# Interface mutations in a nanobody designed against OIG-1

The target is the immunoglobulin domain-containing protein OIG-1 of *Caenorhabditis elegans*.

Target sequence: KSSHIEDLDFTDHTNGSPKISRSSYFKQDFRLGYKLKLFCESSGNPRPQIVWYHRGVEVNPDHNRTIRFSIHGDTVSSHLEVDPTSIGDKGEYECVATNLKGSRVKKFLTDYQY

Starting nanobody, numbered sequentially rather than by an antibody scheme: QLQLVESGGGLVQPGGSLRLSCEASGSITNILANAWYRQAPGKQRELVAWILRNGGSLYADSVKGRFTISRDNAKNTVYLQMNSLRPEDTAIYYCAAIVYEPGEAYDHWGKGTPVTVSS

Predicted starting complex, target first:
Amino acid sequence: KSSHIEDLDFTDHTNGSPKISRSSYFKQDFRLGYKLKLFCESSGNPRPQIVWYHRGVEVNPDHNRTIRFSIHGDTVSSHLEVDPTSIGDKGEYECVATNLKGSRVKKFLTDYQY
Amino acid sequence: QLQLVESGGGLVQPGGSLRLSCEASGSITNILANAWYRQAPGKQRELVAWILRNGGSLYADSVKGRFTISRDNAKNTVYLQMNSLRPEDTAIYYCAAIVYEPGEAYDHWGKGTPVTVSS
């Protein structure tokens, strides 16, 4: 059973294209100054690569941002951790899983409490 | 809008080398990956090599060890170094990119550059 959203990512849909097998829930609020943790896992053949975006800008590791990857077979898992968080860390995040057969995007919405 | 322009194709003898270039221009945004594909007469288009934004490359088994994909970010150019060329490498070579925009990712393709390997 295909999803309309999944078909909209590519016109070249082939066997082995990325799919999101597990992820954090869409709504992921954080307490200001504490951690924000997002999780995204994708499978595909060949194994996809995951890139994280925040408000359309690629998230790169720095002293407050950690991106970790775990690989098992044709599956990659990724955790994005922001610690400590600031006001600017709220908003839309996306994980984008990509291999030569296609891409899949998973969206998250975050906001802070206080 | 993004433009991909291939160059460097031509006629070469078996055992020779060629270097293909793919220059990106225009609205260069978040390119997630670059790839080279090829299509020989009467055959389907096939992947040759692929390079992801954060490193990592993959090669078709038929070219592994002979071809190298690389990227020069300062020139917005992706290269395919083709060594030890064989007649079966004859094809039109296409540069492709996967481009991210918020909420989606899509393919963009160049027009191709022909490569002929013959004695």

All structures and binding effects described here are computed, not measured.

## CDR2 and CDR3 around target Gln49 and Thr98–Ser103

The first mutant combines Trp50→Ser and Leu52→Glu in the binder's CDR2. Trp50 rests against target Asn99 and Leu100, and Leu52 against target Gln49. If these mutations were made, binding would probably be compromised. The mutant cannot be placed reliably on the target, so loss of nonpolar packing is only a plausible explanation. The starting design remains the reference, the best design so far.

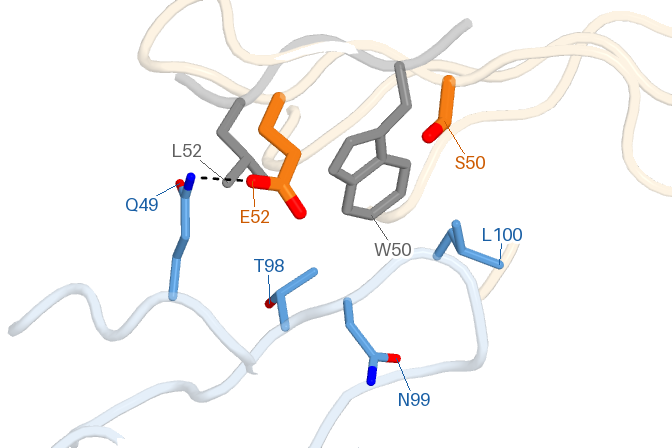
Trp50→Ser and Leu52→Glu beside target Gln49, Asn99 and Leu100, with old side chains in gray, new ones in orange and target residues in blue. These views use one predicted model apiece and draw its polar contacts as dashes; only those that persist from model to model count as bonds in the text.

Ile98→Arg and Ala105→Val alter CDR3, where Ile98 contacts target Phe10 and Thr98, and Ala105 grazes target Ser103 and Val105. In silico, affinity improves greatly, and this mutant becomes the reference. Arg98 hydrogen-bonds to the backbone of target Phe10, Asn99 and Gly102 and lies against that glycine, while binder Val105 meets target Ser103. Arginine's long reach and hydrogen-bond donors probably suit these backbone carbonyls, although this mutant does not separate the two mutations.

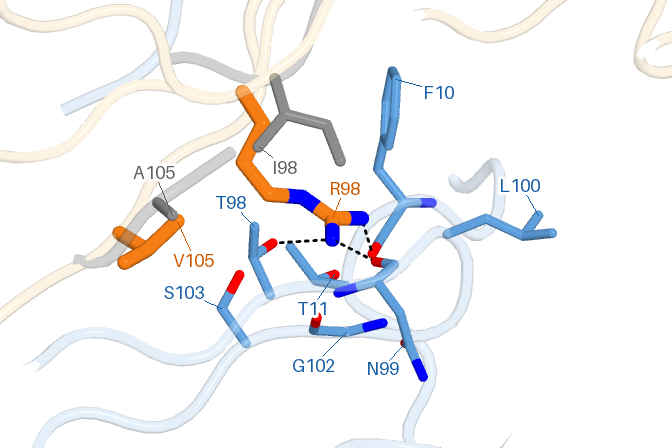
Ile98→Arg and Ala105→Val with target Phe10, Thr98, Asn99, Gly102 and Ser103.

Leu52→Gly and Arg53→Ser shorten binder side chains that, respectively, touch target Gln49 and form a salt bridge with target Glu58. Under these mutations, the interface is predicted to become neither stronger nor weaker, and the reference is kept. Gly52 hardly reaches target Gln49, but binder Ser53 and Asn54 hydrogen-bond to it. Binder Tyr37 also bonds to the backbone of target Asp9, and binder Leu58 meets target Pro46. These gains may offset the lost packing and salt bridge.

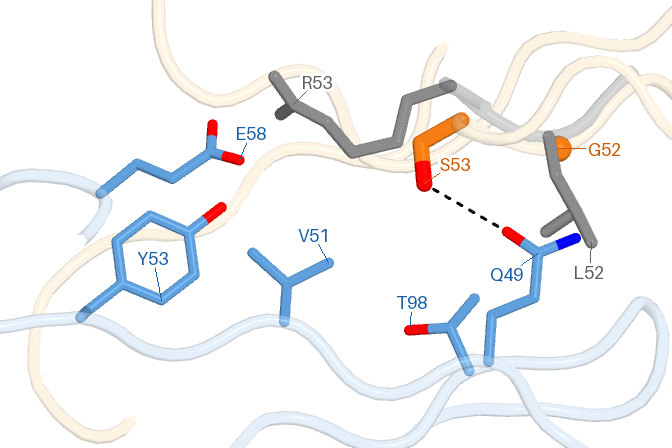
Leu52→Gly and Arg53→Ser with target Gln49, Val51 and Glu58.

## CDR1 and CDR2 along the target's strands

Leu32→Tyr and Ala35→Met enlarge two CDR1 residues. Leu32 sits on target Val51, Tyr53 and Val96, whereas Ala35 has no lasting target contact. With both mutations, binding would probably be severely compromised, and neither is kept. No dependable binding geometry emerges. Tyrosine may be too bulky for this hydrophobic patch, or methionine may disturb the nanobody's own packing.

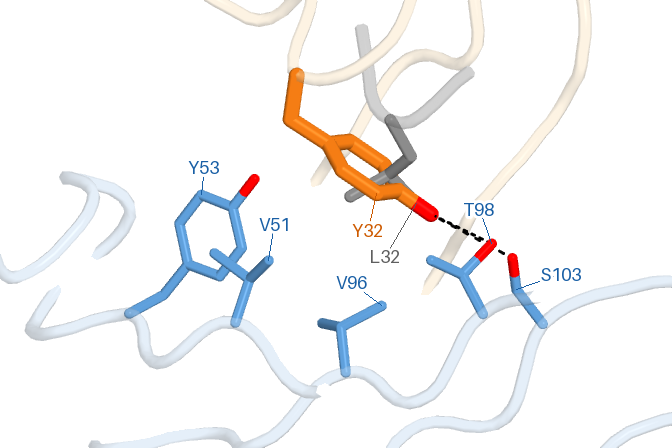
Leu32→Tyr with target Val51, Tyr53 and Val96.

Leu52→Gly is next paired with Leu58→Asp, replacing binder leucines that touch target Gln49 and Leu100, respectively. Computed affinity is on par with the reference, which stays unchanged. Asp58 still lies against target Leu100, and Gly52 only brushes target Gln49. Binder Arg53 and Asn54 gain hydrogen bonds to that glutamine, and binder Arg98 reaches target Thr11. Polar contacts again appear to compensate for the packing lost at binder position 52.

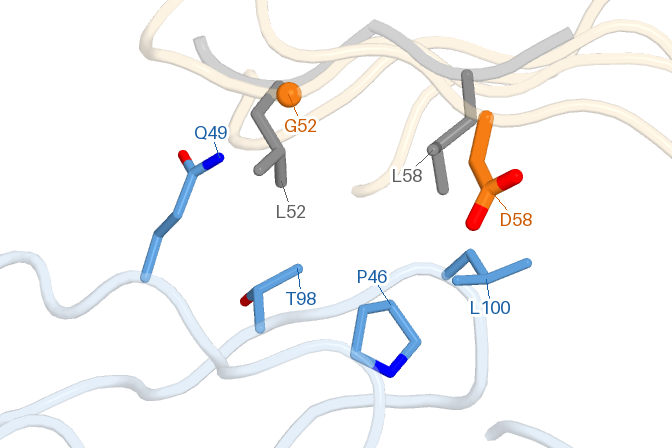
Leu52→Gly and Leu58→Asp with target Pro46, Gln49 and Leu100.

Asn54→Asp and Gly56→Ser change the binder's CDR2 turn, where Asn54 skims target Gln49 and Gly56 makes no steady contact. The interface is expected to be about as strong as before, so the reference stands. Both new residues hydrogen-bond to target Gln49, and the nanobody shifts, bringing its Ala35 onto target Leu8 and its Tyr37 to target Glu6 and Asp7. The added hydrogen bonds may do little more than replace bonds to water.

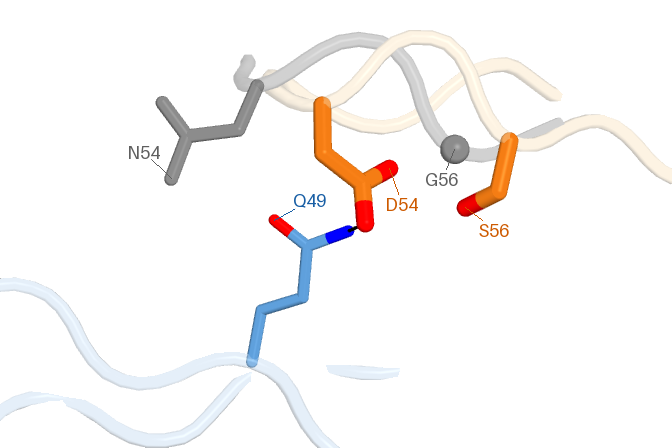
Asn54→Asp and Gly56→Ser with target Gln49.

## Binder position 98 and the target backbone

Arg53→Ser and Arg98→Gly replace two binder arginines. The first pairs with target Glu58, and the second bonds to the backbone of target Phe10, Asn99 and Gly102. If both were replaced, binding would probably weaken, so the reference is retained. Ser53 hydrogen-bonds to target Glu58, but Gly98 scarcely touches target Phe10. Despite new packing elsewhere, binder Trp50 loses its packing against target Leu100, as does binder Tyr100 against target Glu94. Because Ser53 is tolerated alongside Gly52, removal of Arg98 is the likelier cause.

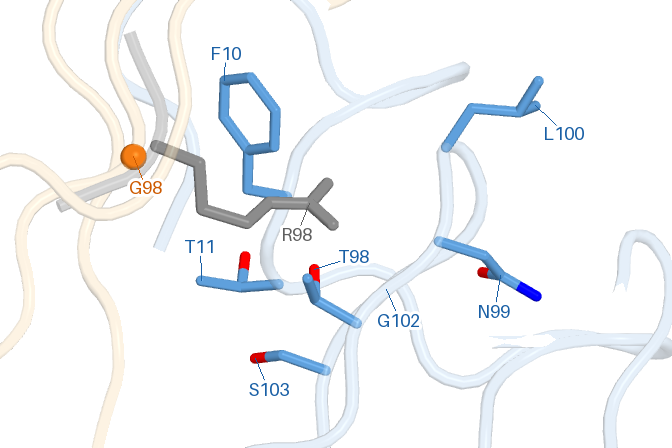
Arg98→Gly with target Phe10, Asn99 and Gly102.

Leu32→Tyr and Arg98→Trp put aromatic rings at the binder positions facing target Val51, Tyr53 and Val96 and the target backbone around Gly102. In silico, affinity falls far below that of the reference, and the mutant is set aside. Its placement is too uncertain to assign contacts. Crowding at binder position 32 and loss of the arginine's hydrogen bonds could both contribute.

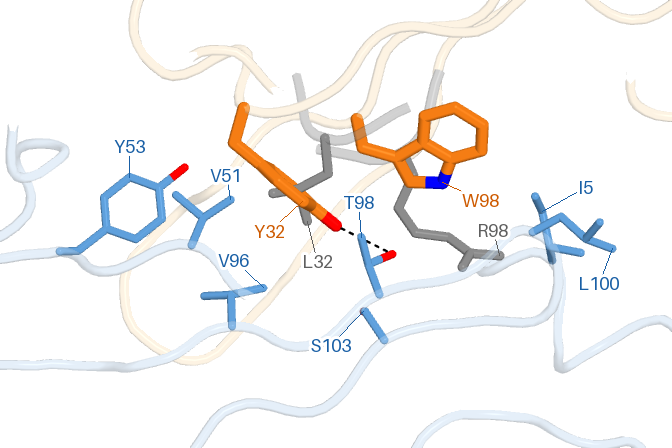
Leu32→Tyr and Arg98→Trp with target Val51, Tyr53, Val96 and Thr98.

Asn30→Tyr accompanies Arg98→Val. Binder Asn30 lightly touches target Tyr53 and Gly56, while Arg98 holds the target backbone. Under these mutations, the modelled interface becomes weaker, and the reference is unchanged. Tyr30 lies against target Tyr53, Val57 and Glu58 and bonds to the Glu58 backbone. The nanobody shifts, with its Val98 meeting target Ile5, its Leu32 leaving target Val51 and its Tyr100 leaving target Gly56. The new aromatic contacts apparently cannot make up for these losses and for a valine side chain that forms no hydrogen bonds.

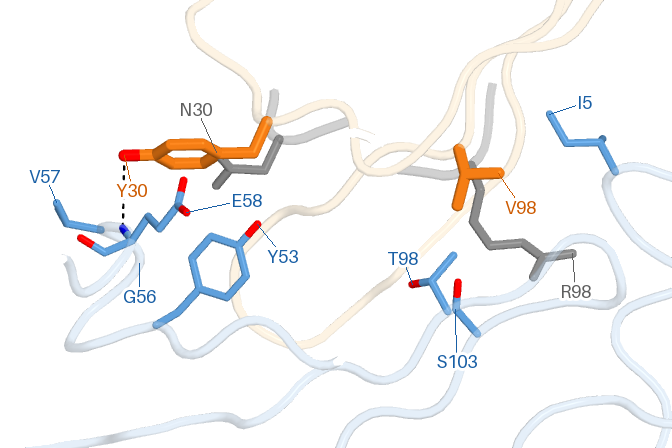
Asn30→Tyr and Arg98→Val with target Ile5, Tyr53, Val57 and Glu58.

## Around target Leu100, Gln49 and Glu58

Leu58→Tyr and Glu101→Arg change a binder leucine resting on target Leu100 and a binder glutamate in marginal contact with target Glu94. If these mutations were made, binding would probably improve, and the mutant becomes the reference. Tyr58 and Arg101 keep the same partners, so the contacts alone do not explain the gain. A broader ring over target Leu100 or a more favorable charge near target Glu94 could be responsible.

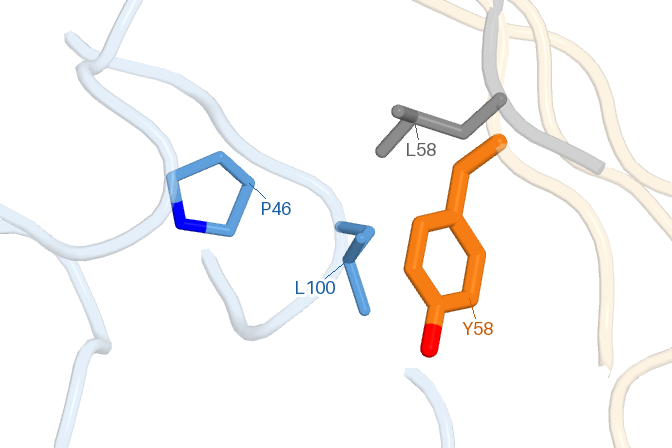
Leu58→Tyr with target Pro46 and Leu100.

Arg53→Ser and Gly56→Ser replace the binder's salt-bridge partner for target Glu58 and a glycine without a steady contact. Predicted affinity matches that of the reference, which is kept. Ser56 remains unengaged, while Ser53 bonds to target Gln49. Binder Asn30 gains contacts with target Tyr53 and Gly56, and binder Leu32 with target Val96. The salt bridge again seems exchangeable for other contacts.

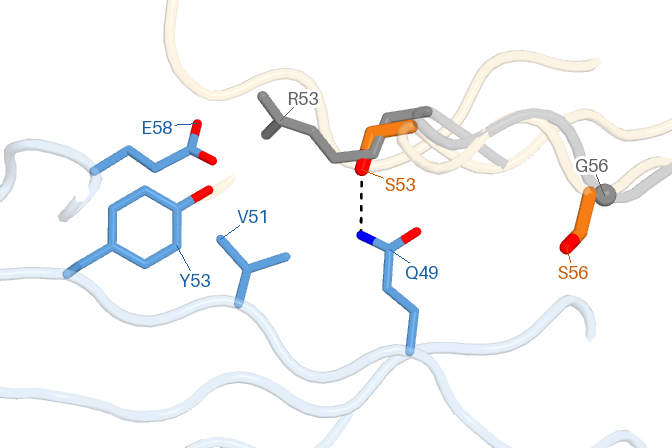
Arg53→Ser and Gly56→Ser with target Gln49, Tyr53 and Glu58.

Arg53→Ser is then combined with Tyr58→Asn, at the binder positions touching target Glu58 and Leu100, respectively. Under this pair, the interface is expected to weaken, and neither mutation is carried forward. Ser53 again bonds to target Gln49 and Asn58 still touches target Leu100, but the nanobody moves and its Arg98 loses the bond to the target Gly102 backbone. Comparison with the preceding mutant points to Tyr58→Asn, perhaps because a small amide covers a leucine less well than a ring does.

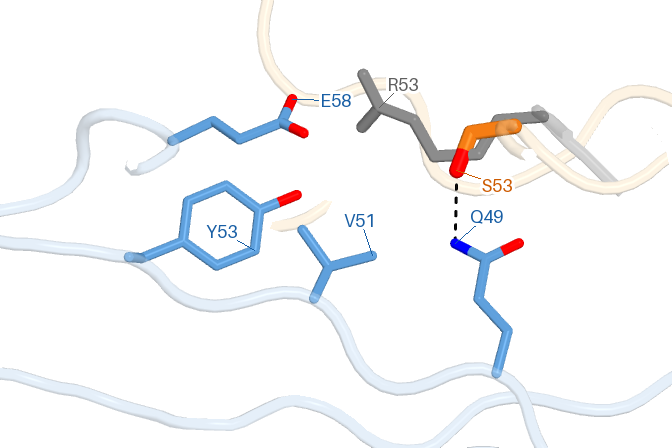
Arg53→Ser with target Gln49, Val51 and Glu58.

## The strand surface from target Gln49 to Ser103

Leu52→Gly is paired with Val105→Ala, a return to the starting residue. In the reference, binder Leu52 contacts target Gln49 and Thr98, and binder Val105 contacts target Ser103. With these mutations, binding would probably improve, making this mutant the reference. Both smaller residues make only glancing contact, and the nanobody shifts. Its Leu32 gains target Val96, and its Arg53 gains packing against target Val51 and a backbone hydrogen bond to target Gln49. Binder Arg98 gives up its bond to target Asn99, and binder Pro102 leaves target Gly56. Glycine may let CDR2 settle closer, but its earlier pairings bring no predicted gain, so the benefit may depend on Ala105 or on the surrounding sequence.

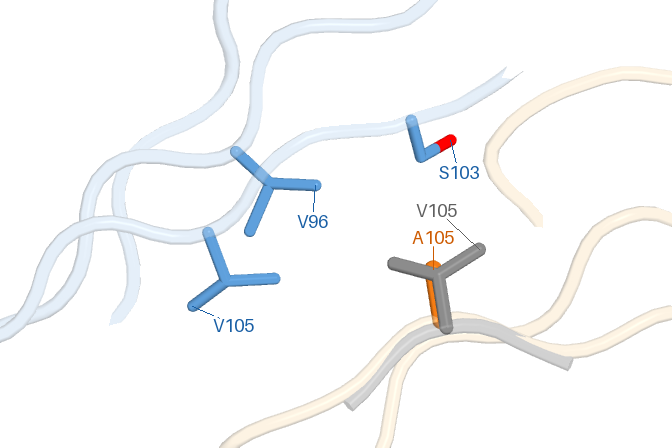
Binder Val105→Ala with target Val96, Ser103 and Val105.

Leu32→Trp and Arg98→His replace the binder leucine on target Val51, Tyr53 and Val96 and the arginine now bonded to target Gly102 and Ser103. In silico, affinity declines sharply relative to the reference, which is retained. No reliable arrangement of the complex is found. Tryptophan may overfill the hydrophobic patch, and histidine may lack arginine's reach and charge, but their effects cannot be separated.

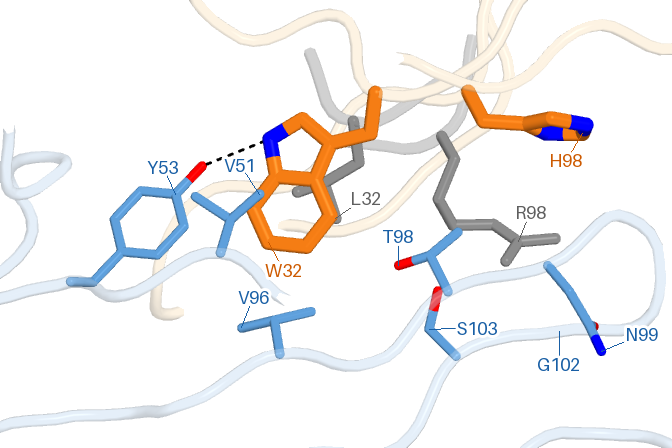
Leu32→Trp and Arg98→His with target Val51, Tyr53, Val96, Gly102 and Ser103.

## The interface as a whole

The best design overall carries Leu52→Gly, Leu58→Tyr, Ile98→Arg and Glu101→Arg. It is predicted to bind far better than the starting nanobody, and its interface is modelled with confidence.

Final sequence: QLQLVESGGGLVQPGGSLRLSCEASGSITNILANAWYRQAPGKQRELVAWIGRNGGSYYADSVKGRFTISRDNAKNTVYLQMNSLRPEDTAIYYCAARVYRPGEAYDHWGKGTPVTVSS

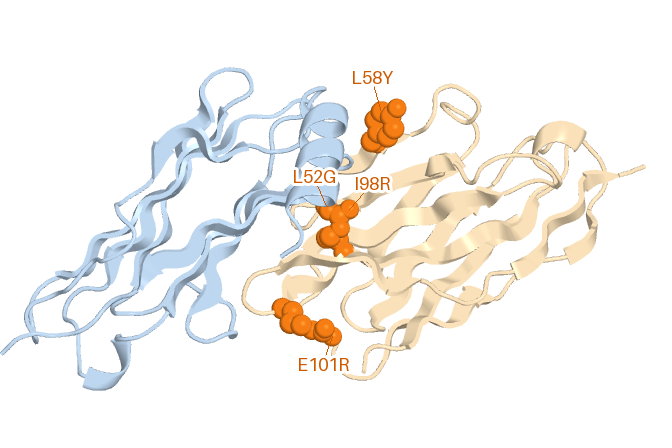
The final complex, with the target in pale blue, the binder in pale orange and side chains that differ from the start as orange spheres.

The predictions favor arginine at binder position 98, a long hydrogen-bond donor that reaches target Ser103 and the Gly102 backbone. They also favor a medium-sized aliphatic residue, Leu32, on target Val51, Tyr53 and Val96, and a largely aromatic cover for target Leu100 made of binder Leu47, Trp50 and Tyr58. Binder Tyr100 lies across target Tyr53, Gly56, Glu94 and Val96 and, like the binder Gly103 backbone, hydrogen-bonds to target Glu94, although neither binder position is tested by mutation.

Near target Gln49, the favored binder residues are a small Gly52 and the hydrogen-bonding Arg53 and Asn54. Further polar contacts there bring no predicted gain, and the salt bridge to target Glu58 appears replaceable. A positive charge at binder position 101 may help near target Glu94.

The predictions argue against replacing binder Arg98, placing a large aromatic at position 32, exchanging Tyr58 for asparagine, or combining Ser50 with Glu52. Because every mutant carries two mutations, each preference for a single position remains an inference.